The target was a WYL domain-containing protein from Myxococcota, possibly a single domain of it, with this sequence: MSRADRLMDLVDVPRVREGAGAPPPELLRLFERAFTGGVGLGFAYVHREGHATMRRVEPHGLLVEPPVWYVVARDVDKGEPRTFRMDRIARPRLLPEVQFRPDPALVDAQLPDRERWRPLTAP

The starting design was a 79-residue minibinder: MKKYRKEVEEILEELMRKIKEKLGPLYSIVKFIMRNPKVPEEKVEEFIREVFGEVLSEEDLEKLIEIAKNYGFALTPPQ

Modelled complex:
Amino acid sequence: MSRADRLMDLVDVPRVREGAGAPPPELLRLFERAFTGGVGLGFAYVHREGHATMRRVEPHGLLVEPPVWYVVARDVDKGEPRTFRMDRIARPRLLPEVQFRPDPALVDAQLPDRERWRPLTAP
Amino acid sequence: MKKYRKEVEEILEELMRKIKEKLGPLYSIVKFIMRNPKVPEEKVEEFIREVFGEVLSEEDLEKLIEIAKNYGFALTPPQ
């Protein structure tokens, strides 16, 4: 890949100062692999105060309220659904030892104001 | 339930071809993103501009936005 093809990677992140904006392609690729392969995703989750906690999750879906992108997941250690901001995810990796089937109902349960949210896919 | 008309399918296929040409290896990730997220209806245009604003002409962006708003679908060409 030439340097010119990477200019989009060098463009300033969107003006949103809270770390919002489209996630890096590497993170999206790992999410895709975990979701389609039905395997877990592990990452450091960086909180707003700057410290990180390690998370092991089943990634059940993706929500986007521009400019913020979210993973809707089940936290494997706590067994609870949780919504994670993708701009706070660091060092993502696949967790093949965690296996699951994506559950659309888990995603739907996490939606605030469900009537506002539409899948981009046809029903 | 709304279905694609043939005209809309042809427009979408052409747009996805242009996107694939510009994105190269990243195209598969973009296809996945377009098929899988839930987005608030009032934010669909903003989403498309965020993802494709540097890839498509303004004319093509408007076509893609219109398709997404009217059909509520992932922006993936038919198999």

The site combined a helical face, running from Pro25 to Thr36 of the target, with strands around Leu62 to Glu65 and Trp117 to Pro119. The binder laid its second helix on that face, hydrogen-bonded a short strand to the backbone of the target's strands, and brought its third helix against the target's Pro66 and Trp69. All the structures and outcomes that follow were predicted by a model, and none was measured.

We begin with F73Y, a substitution predicted to be neutral for affinity. In a loop near the binder's end, Phe73 had made a backbone hydrogen bond to the target's Leu120. Tyr73 gave that up and rested against Ala122. Either aromatic ring seemed acceptable here, and the starting design remained the running best.

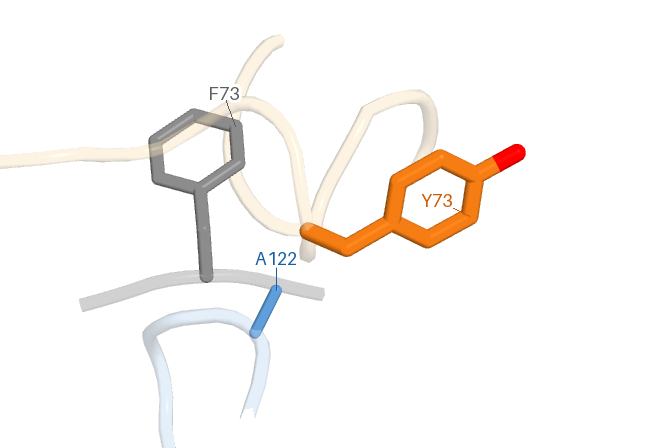
F73Y beside the target's Ala122, with the old binder laid onto the new pose; in the close-ups the old side chain is gray, the new one orange and the target's residues blue. Each close-up shows one of several predicted models, with close polar atoms joined by dashes; some don't hold up in repeat predictions, and the text doesn't count them.

In the I29M/E42D mutant, the modelled interaction was preserved. On the binder's second helix, Ile29 had touched the target's Leu28, Arg29 and Glu32, whereas methionine reached only Leu28. In the loop after the binder's strand, Asp42 kept the salt bridge that Glu42 had made to the target's Arg116, so a shorter acid could apparently still do that job. Neither replacement was carried forward.

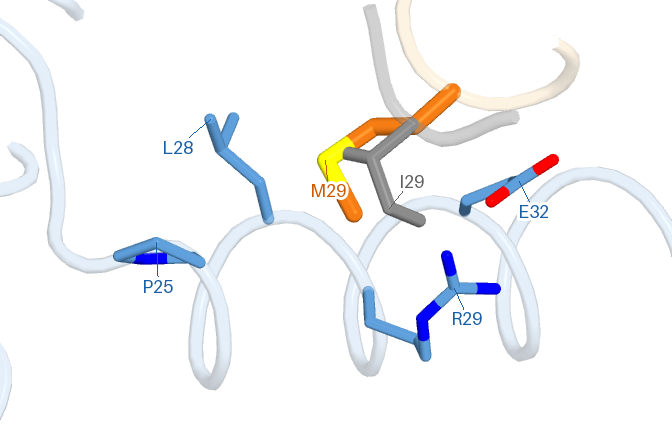
I29M with the target's Pro25, Leu28, Arg29 and Glu32.

With F32A, predicted binding dropped. The binder's Phe32, also on the second helix, had lain against the target's Phe31, Glu32, Phe35 and Thr36, and with alanine the model could not place the binder reliably. A methyl group presumably covered too little of this partly aromatic patch, and Phe32 stayed.

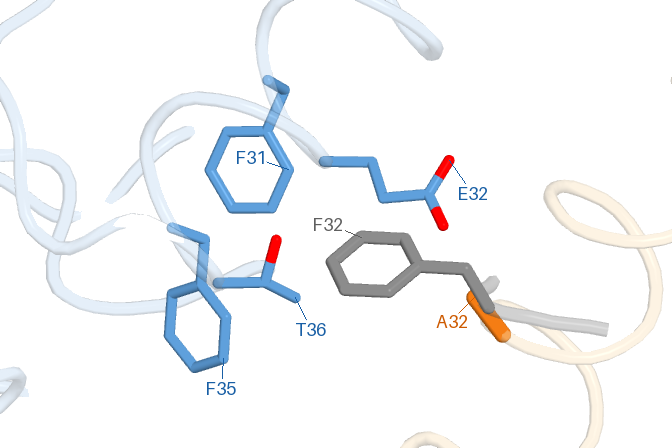
F32A laid onto the earlier design's pose, with the target's Phe31, Glu32, Phe35 and Thr36.

The I33V/K38Y mutant looked, in the model, like a better binder than the running best. Val33, on the second helix, kept isoleucine's contacts with the target's Leu28 and Trp69. On the binder's strand, Lys38 had touched the target's Leu63 and Arg118 and formed a salt bridge with Asp108. Tyr38 hydrogen-bonded to Asp108 instead, kept the backbone bonds to Leu62 and Val64, and extended the packing to Val107, Leu111, Trp117 and Pro119.

A broad ring with a polar tip plausibly suited that largely hydrophobic pocket, although the two replacements came together and neither could take sole credit. The binder's Arg35 and Pro37 also gained hydrogen bonds to the target's Thr121 and Leu120, respectively. This mutant became the running best.

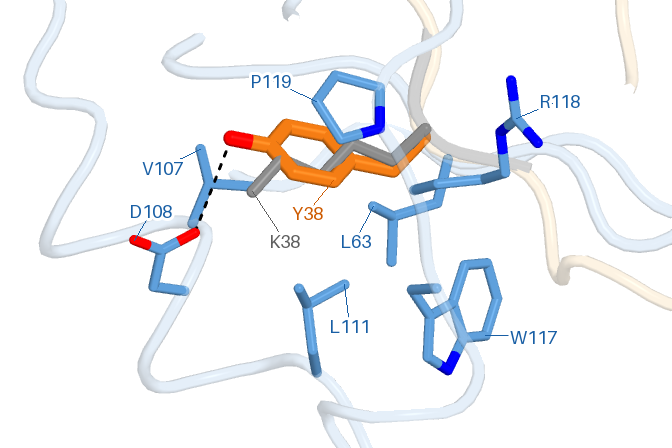
K38Y among the target's Leu63, Val107, Asp108, Leu111, Trp117, Arg118 and Pro119.

The V33Y/A68Q substitutions reduced predicted affinity. Tyr33 added the target's Phe31 and Leu62 to valine's contacts and hydrogen-bonded to the backbone of Leu28. On the binder's fourth helix, Gln68 bonded to the target's Thr121, where Ala68 had made a backbone bond to Arg118. But the binder shifted, and its Ile29 came away from the target's Leu28 and Arg29. Either larger side chain might have disturbed the fit, and the pair was set aside.

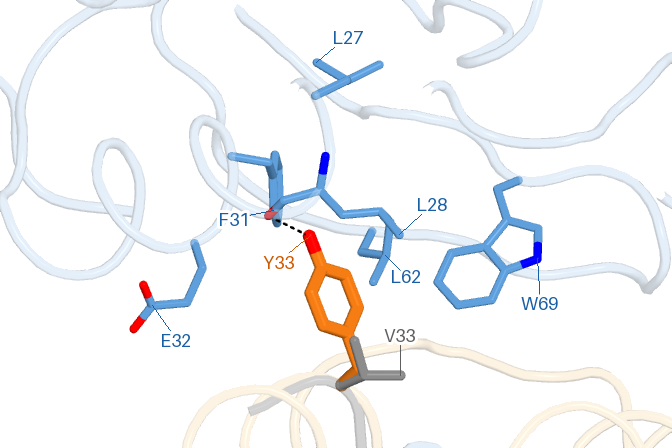
V33Y with the target's Leu27, Leu28, Phe31, Glu32, Leu62 and Trp69.

In the Y38A mutant, the computed interaction was weakened. Alanine preserved the strand's backbone bonds to the target's Leu62 and Val64, but it packed only against Trp117 and lost the hydrogen bond to Asp108. This suggested that the side chain's reach into the pocket mattered in addition to the strand pairing, and Tyr38 was retained.

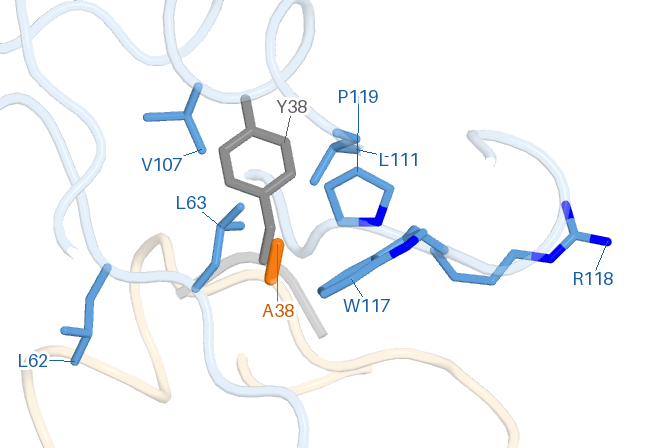
Y38A with the target's Leu62, Leu63, Val107, Leu111, Trp117, Arg118 and Pro119.

Next came R35I/E41L, and binding fell, according to the model. At the end of the binder's second helix, Arg35 had packed and hydrogen-bonded against the target's Thr121, which isoleucine merely grazed. Just past the strand, Leu41 kept glutamate's backbone bond to the target's Arg116 and its packing on Arg118, but put an uncharged group beside those arginines. The binder also moved, and its Ile29 and Val33 left the target's Leu28. The cost could not be assigned to either replacement, and both were dropped.

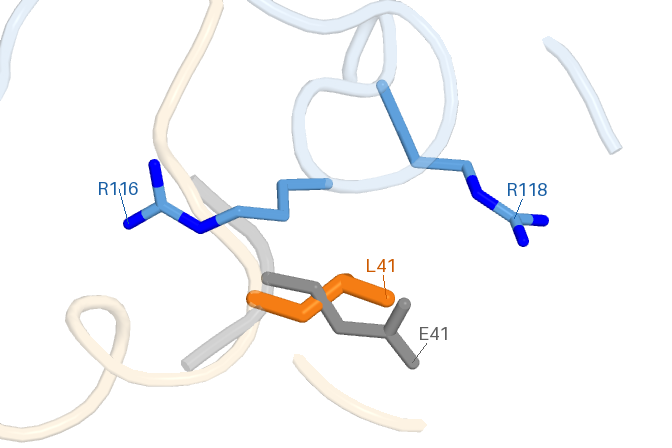
E41L beside the target's Arg116 and Arg118.

The M34L mutant was predicted to be a better binder than the running best. Met34, on the second helix, had only brushed the target's Leu120 and Thr121, and leucine brushed only Leu120. The binder's Val33 and Arg35 even lost their hold on the target's Leu28 and Thr121, so the contacts did not explain the gain. Perhaps the less flexible leucine steadied the binder itself. It joined Val33 and Tyr38 in the new running best.

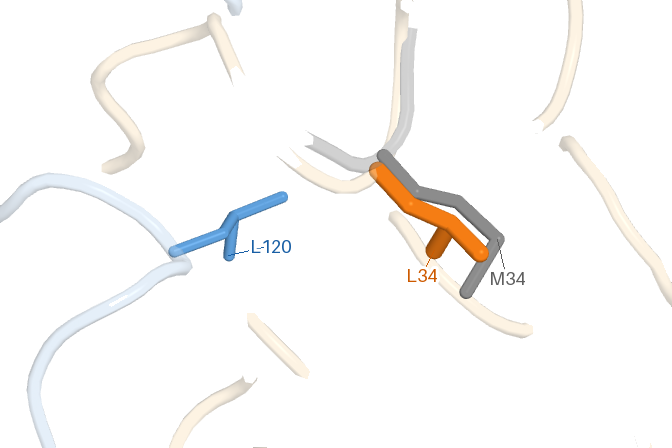
M34L near the target's Leu120.

The F73G substitution lowered predicted affinity. The binder's Phe73 had both packed against the target's Leu120 and bonded to its backbone, while glycine made only glancing contact with Thr121 and Ala122. Tyrosine had lost the same backbone bond without a penalty, so the likelier causes were the missing ring or a more flexible loop. Phe73 stayed.

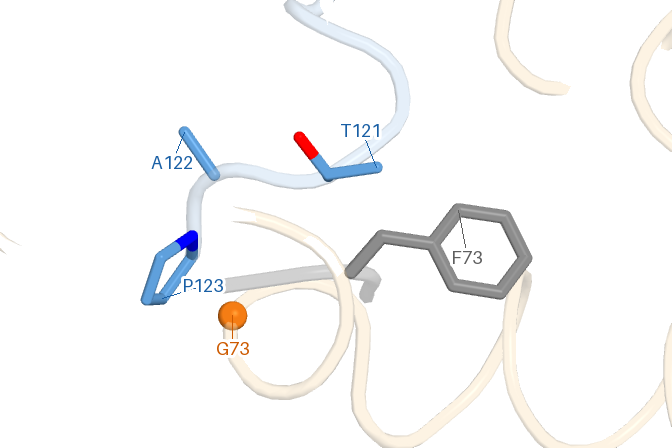
F73G with the target's Thr121, Ala122 and Pro123, the old binder laid onto the new pose.

In the E42K mutant, the modelled interaction became weaker. Reversing this loop residue's charge exchanged the salt bridge with the target's Arg116 for one with Glu115, and the binder's Pro40 lost contact with Arg116 too. Since aspartate had been tolerated in an earlier pair, the position appeared to prefer an acid facing the arginine. The running best kept Glu42.

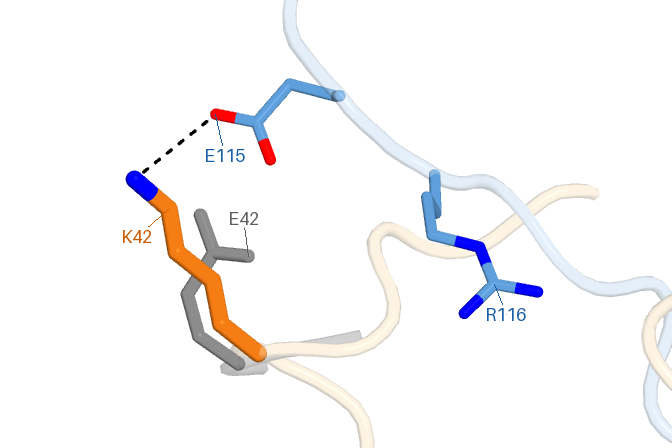
E42K with the target's Glu115 and Arg116.

With F32M, predicted binding dropped sharply. Where the binder's Phe32 had covered the target's helix from Phe31 to Thr36, methionine left the model without a dependable arrangement of the complex. Methionine is sizeable and hydrophobic, so this patch probably wanted the flat, rigid ring in particular. The replacement was discarded.

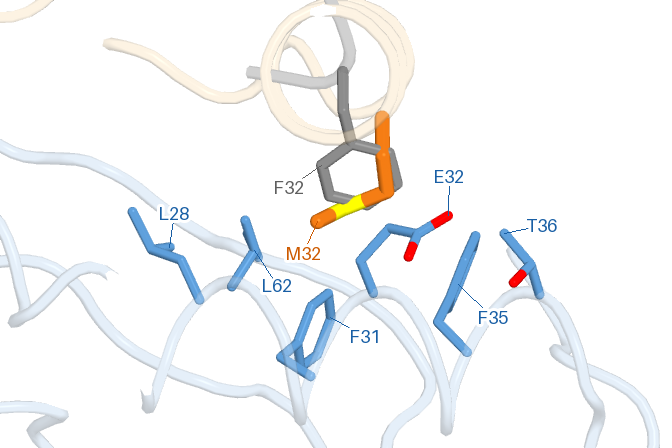
F32M with the target's Leu28, Phe31, Glu32, Phe35, Thr36 and Leu62.

The K43A mutant looked like a far worse binder than the running best in the prediction. In the loop leading into the binder's third helix, lysine had packed against the target's Pro66, and alanine still did. The contacts therefore offered no explanation for so large a loss, and Lys43 was left in place.

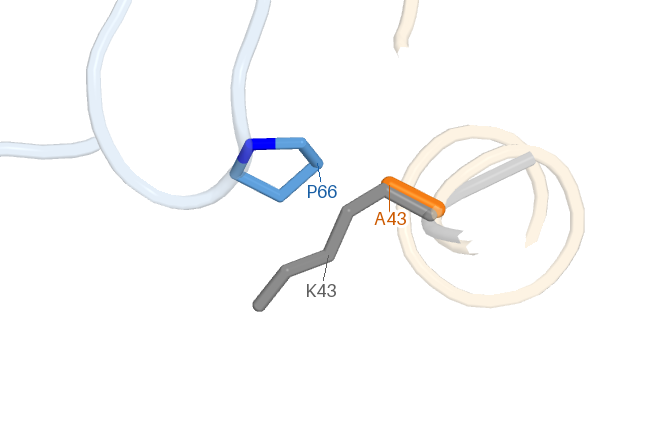
K43A beside the target's Pro66.

The R35Q/E46I substitutions reduced computed affinity. By now the binder's Arg35 only skimmed the target's Thr121, as did glutamine, and on the third helix Ile46 touched the target's Pro66 just as Glu46 had. Again the contacts did not account for the result. Both replacements removed a charge, which might have affected the binder's own helices, and neither was kept.

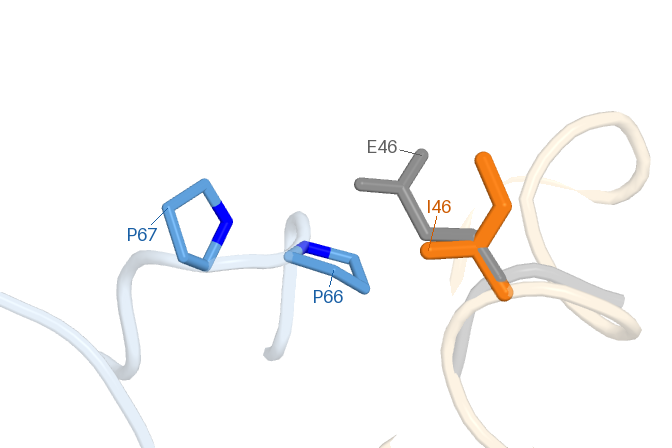
E46I with the target's Pro66 and Pro67.

In the F32I/E41P mutant, the predicted interaction was greatly weakened, and no trustworthy binding mode emerged. Isoleucine removed the ring that had lain on the target's Phe31 and Phe35. Proline removed the acid that had paired with the target's Arg118, and it has no backbone NH to offer, which could have upset Glu41's bond to Arg116. The other replacements of the binder's Phe32 had been costly alone, so proline's share was unknown. The running best was unchanged.

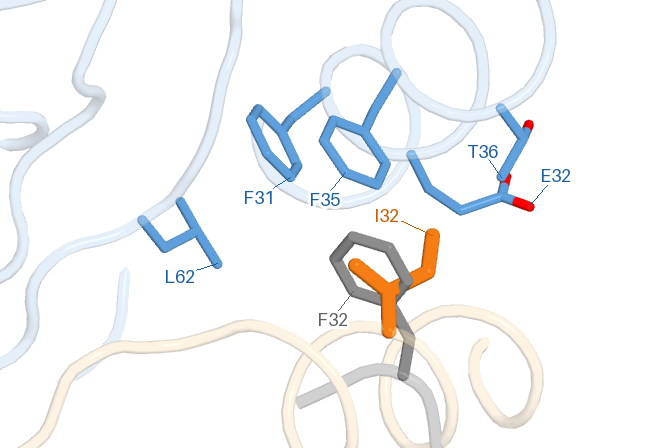
F32I with the target's Phe31, Glu32, Phe35, Thr36 and Leu62.

With P37V, binding rose substantially, according to the model. In the loop just before the binder's strand, Pro37 had packed against the target's Leu62 and Leu120 and bonded to the backbone of Leu120. Valine kept all of this and also reached Leu63 and Val64. The second helix made new contacts as well, the binder's Leu26 with the target's Pro25 and its Val33 with Leu28 and Leu62, although its Val39 lost Leu120. Valine is hydrophobic and favors an extended backbone, which probably helped it settle against the target's strand. This became the running best.

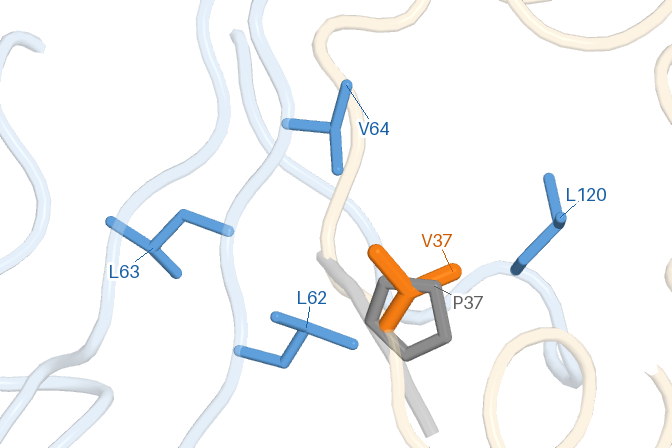
P37V among the target's Leu62, Leu63, Val64 and Leu120.

The Y71F mutant was predicted to bind neither better nor worse than the running best. On the binder's fourth helix, Tyr71 had lightly touched the target's Thr121, Ala122 and Pro123, and phenylalanine still skimmed Thr121 and Pro123. The binder's Ala74 lost a backbone bond to Thr121 at no evident cost. The hydroxyl seemed to matter little at this edge, and the replacement was not adopted.

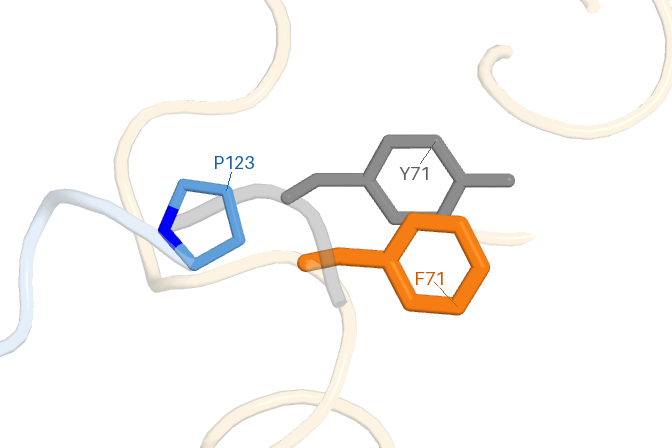
Y71F near the target's Pro123.

The best design overall thus carried I33V/M34L/P37V/K38Y. It was predicted to bind far better than the starting design, with a confidently modelled interface, and had this sequence: MKKYRKEVEEILEELMRKIKEKLGPLYSIVKFVLRNVYVPEEKVEEFIREVFGEVLSEEDLEKLIEIAKNYGFALTPPQ

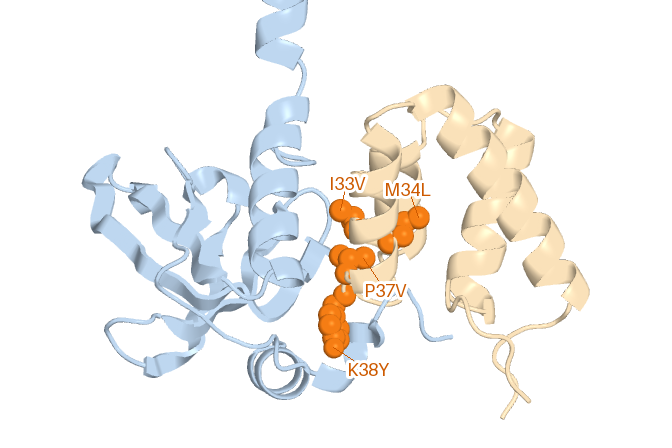
The whole final complex, with the target pale blue, the binder pale orange and the side chains that differ from the start as orange spheres.

So what did this target want? The predictions favored a short binder strand bonded to the target's backbone at Leu62, Val64 and Arg118, entered through valine at position 37 and carrying tyrosine at 38 to fill the pocket by Val107 and Leu111. They favored phenylalanine at 32 against the target's Phe31 and Phe35, an acid at 42 facing Arg116, and an aromatic ring at 73. Leucine at 34 and lysine at 43 were also preferred, for reasons the contacts did not reveal. A compact hydrophobic residue at 33 and glutamate at 41 had weaker support, since those positions changed only in pairs. The binder's Phe47, Glu50 and Val51 met the target's Trp69 but were never varied.

The predictions argued against removing the rings at 32, 38 or 73, reversing the charge at 42 and trimming Lys43. They also advised caution over adding bulk at 33 and 68 together, or removing the charge at 35 along with that at 41 or 46.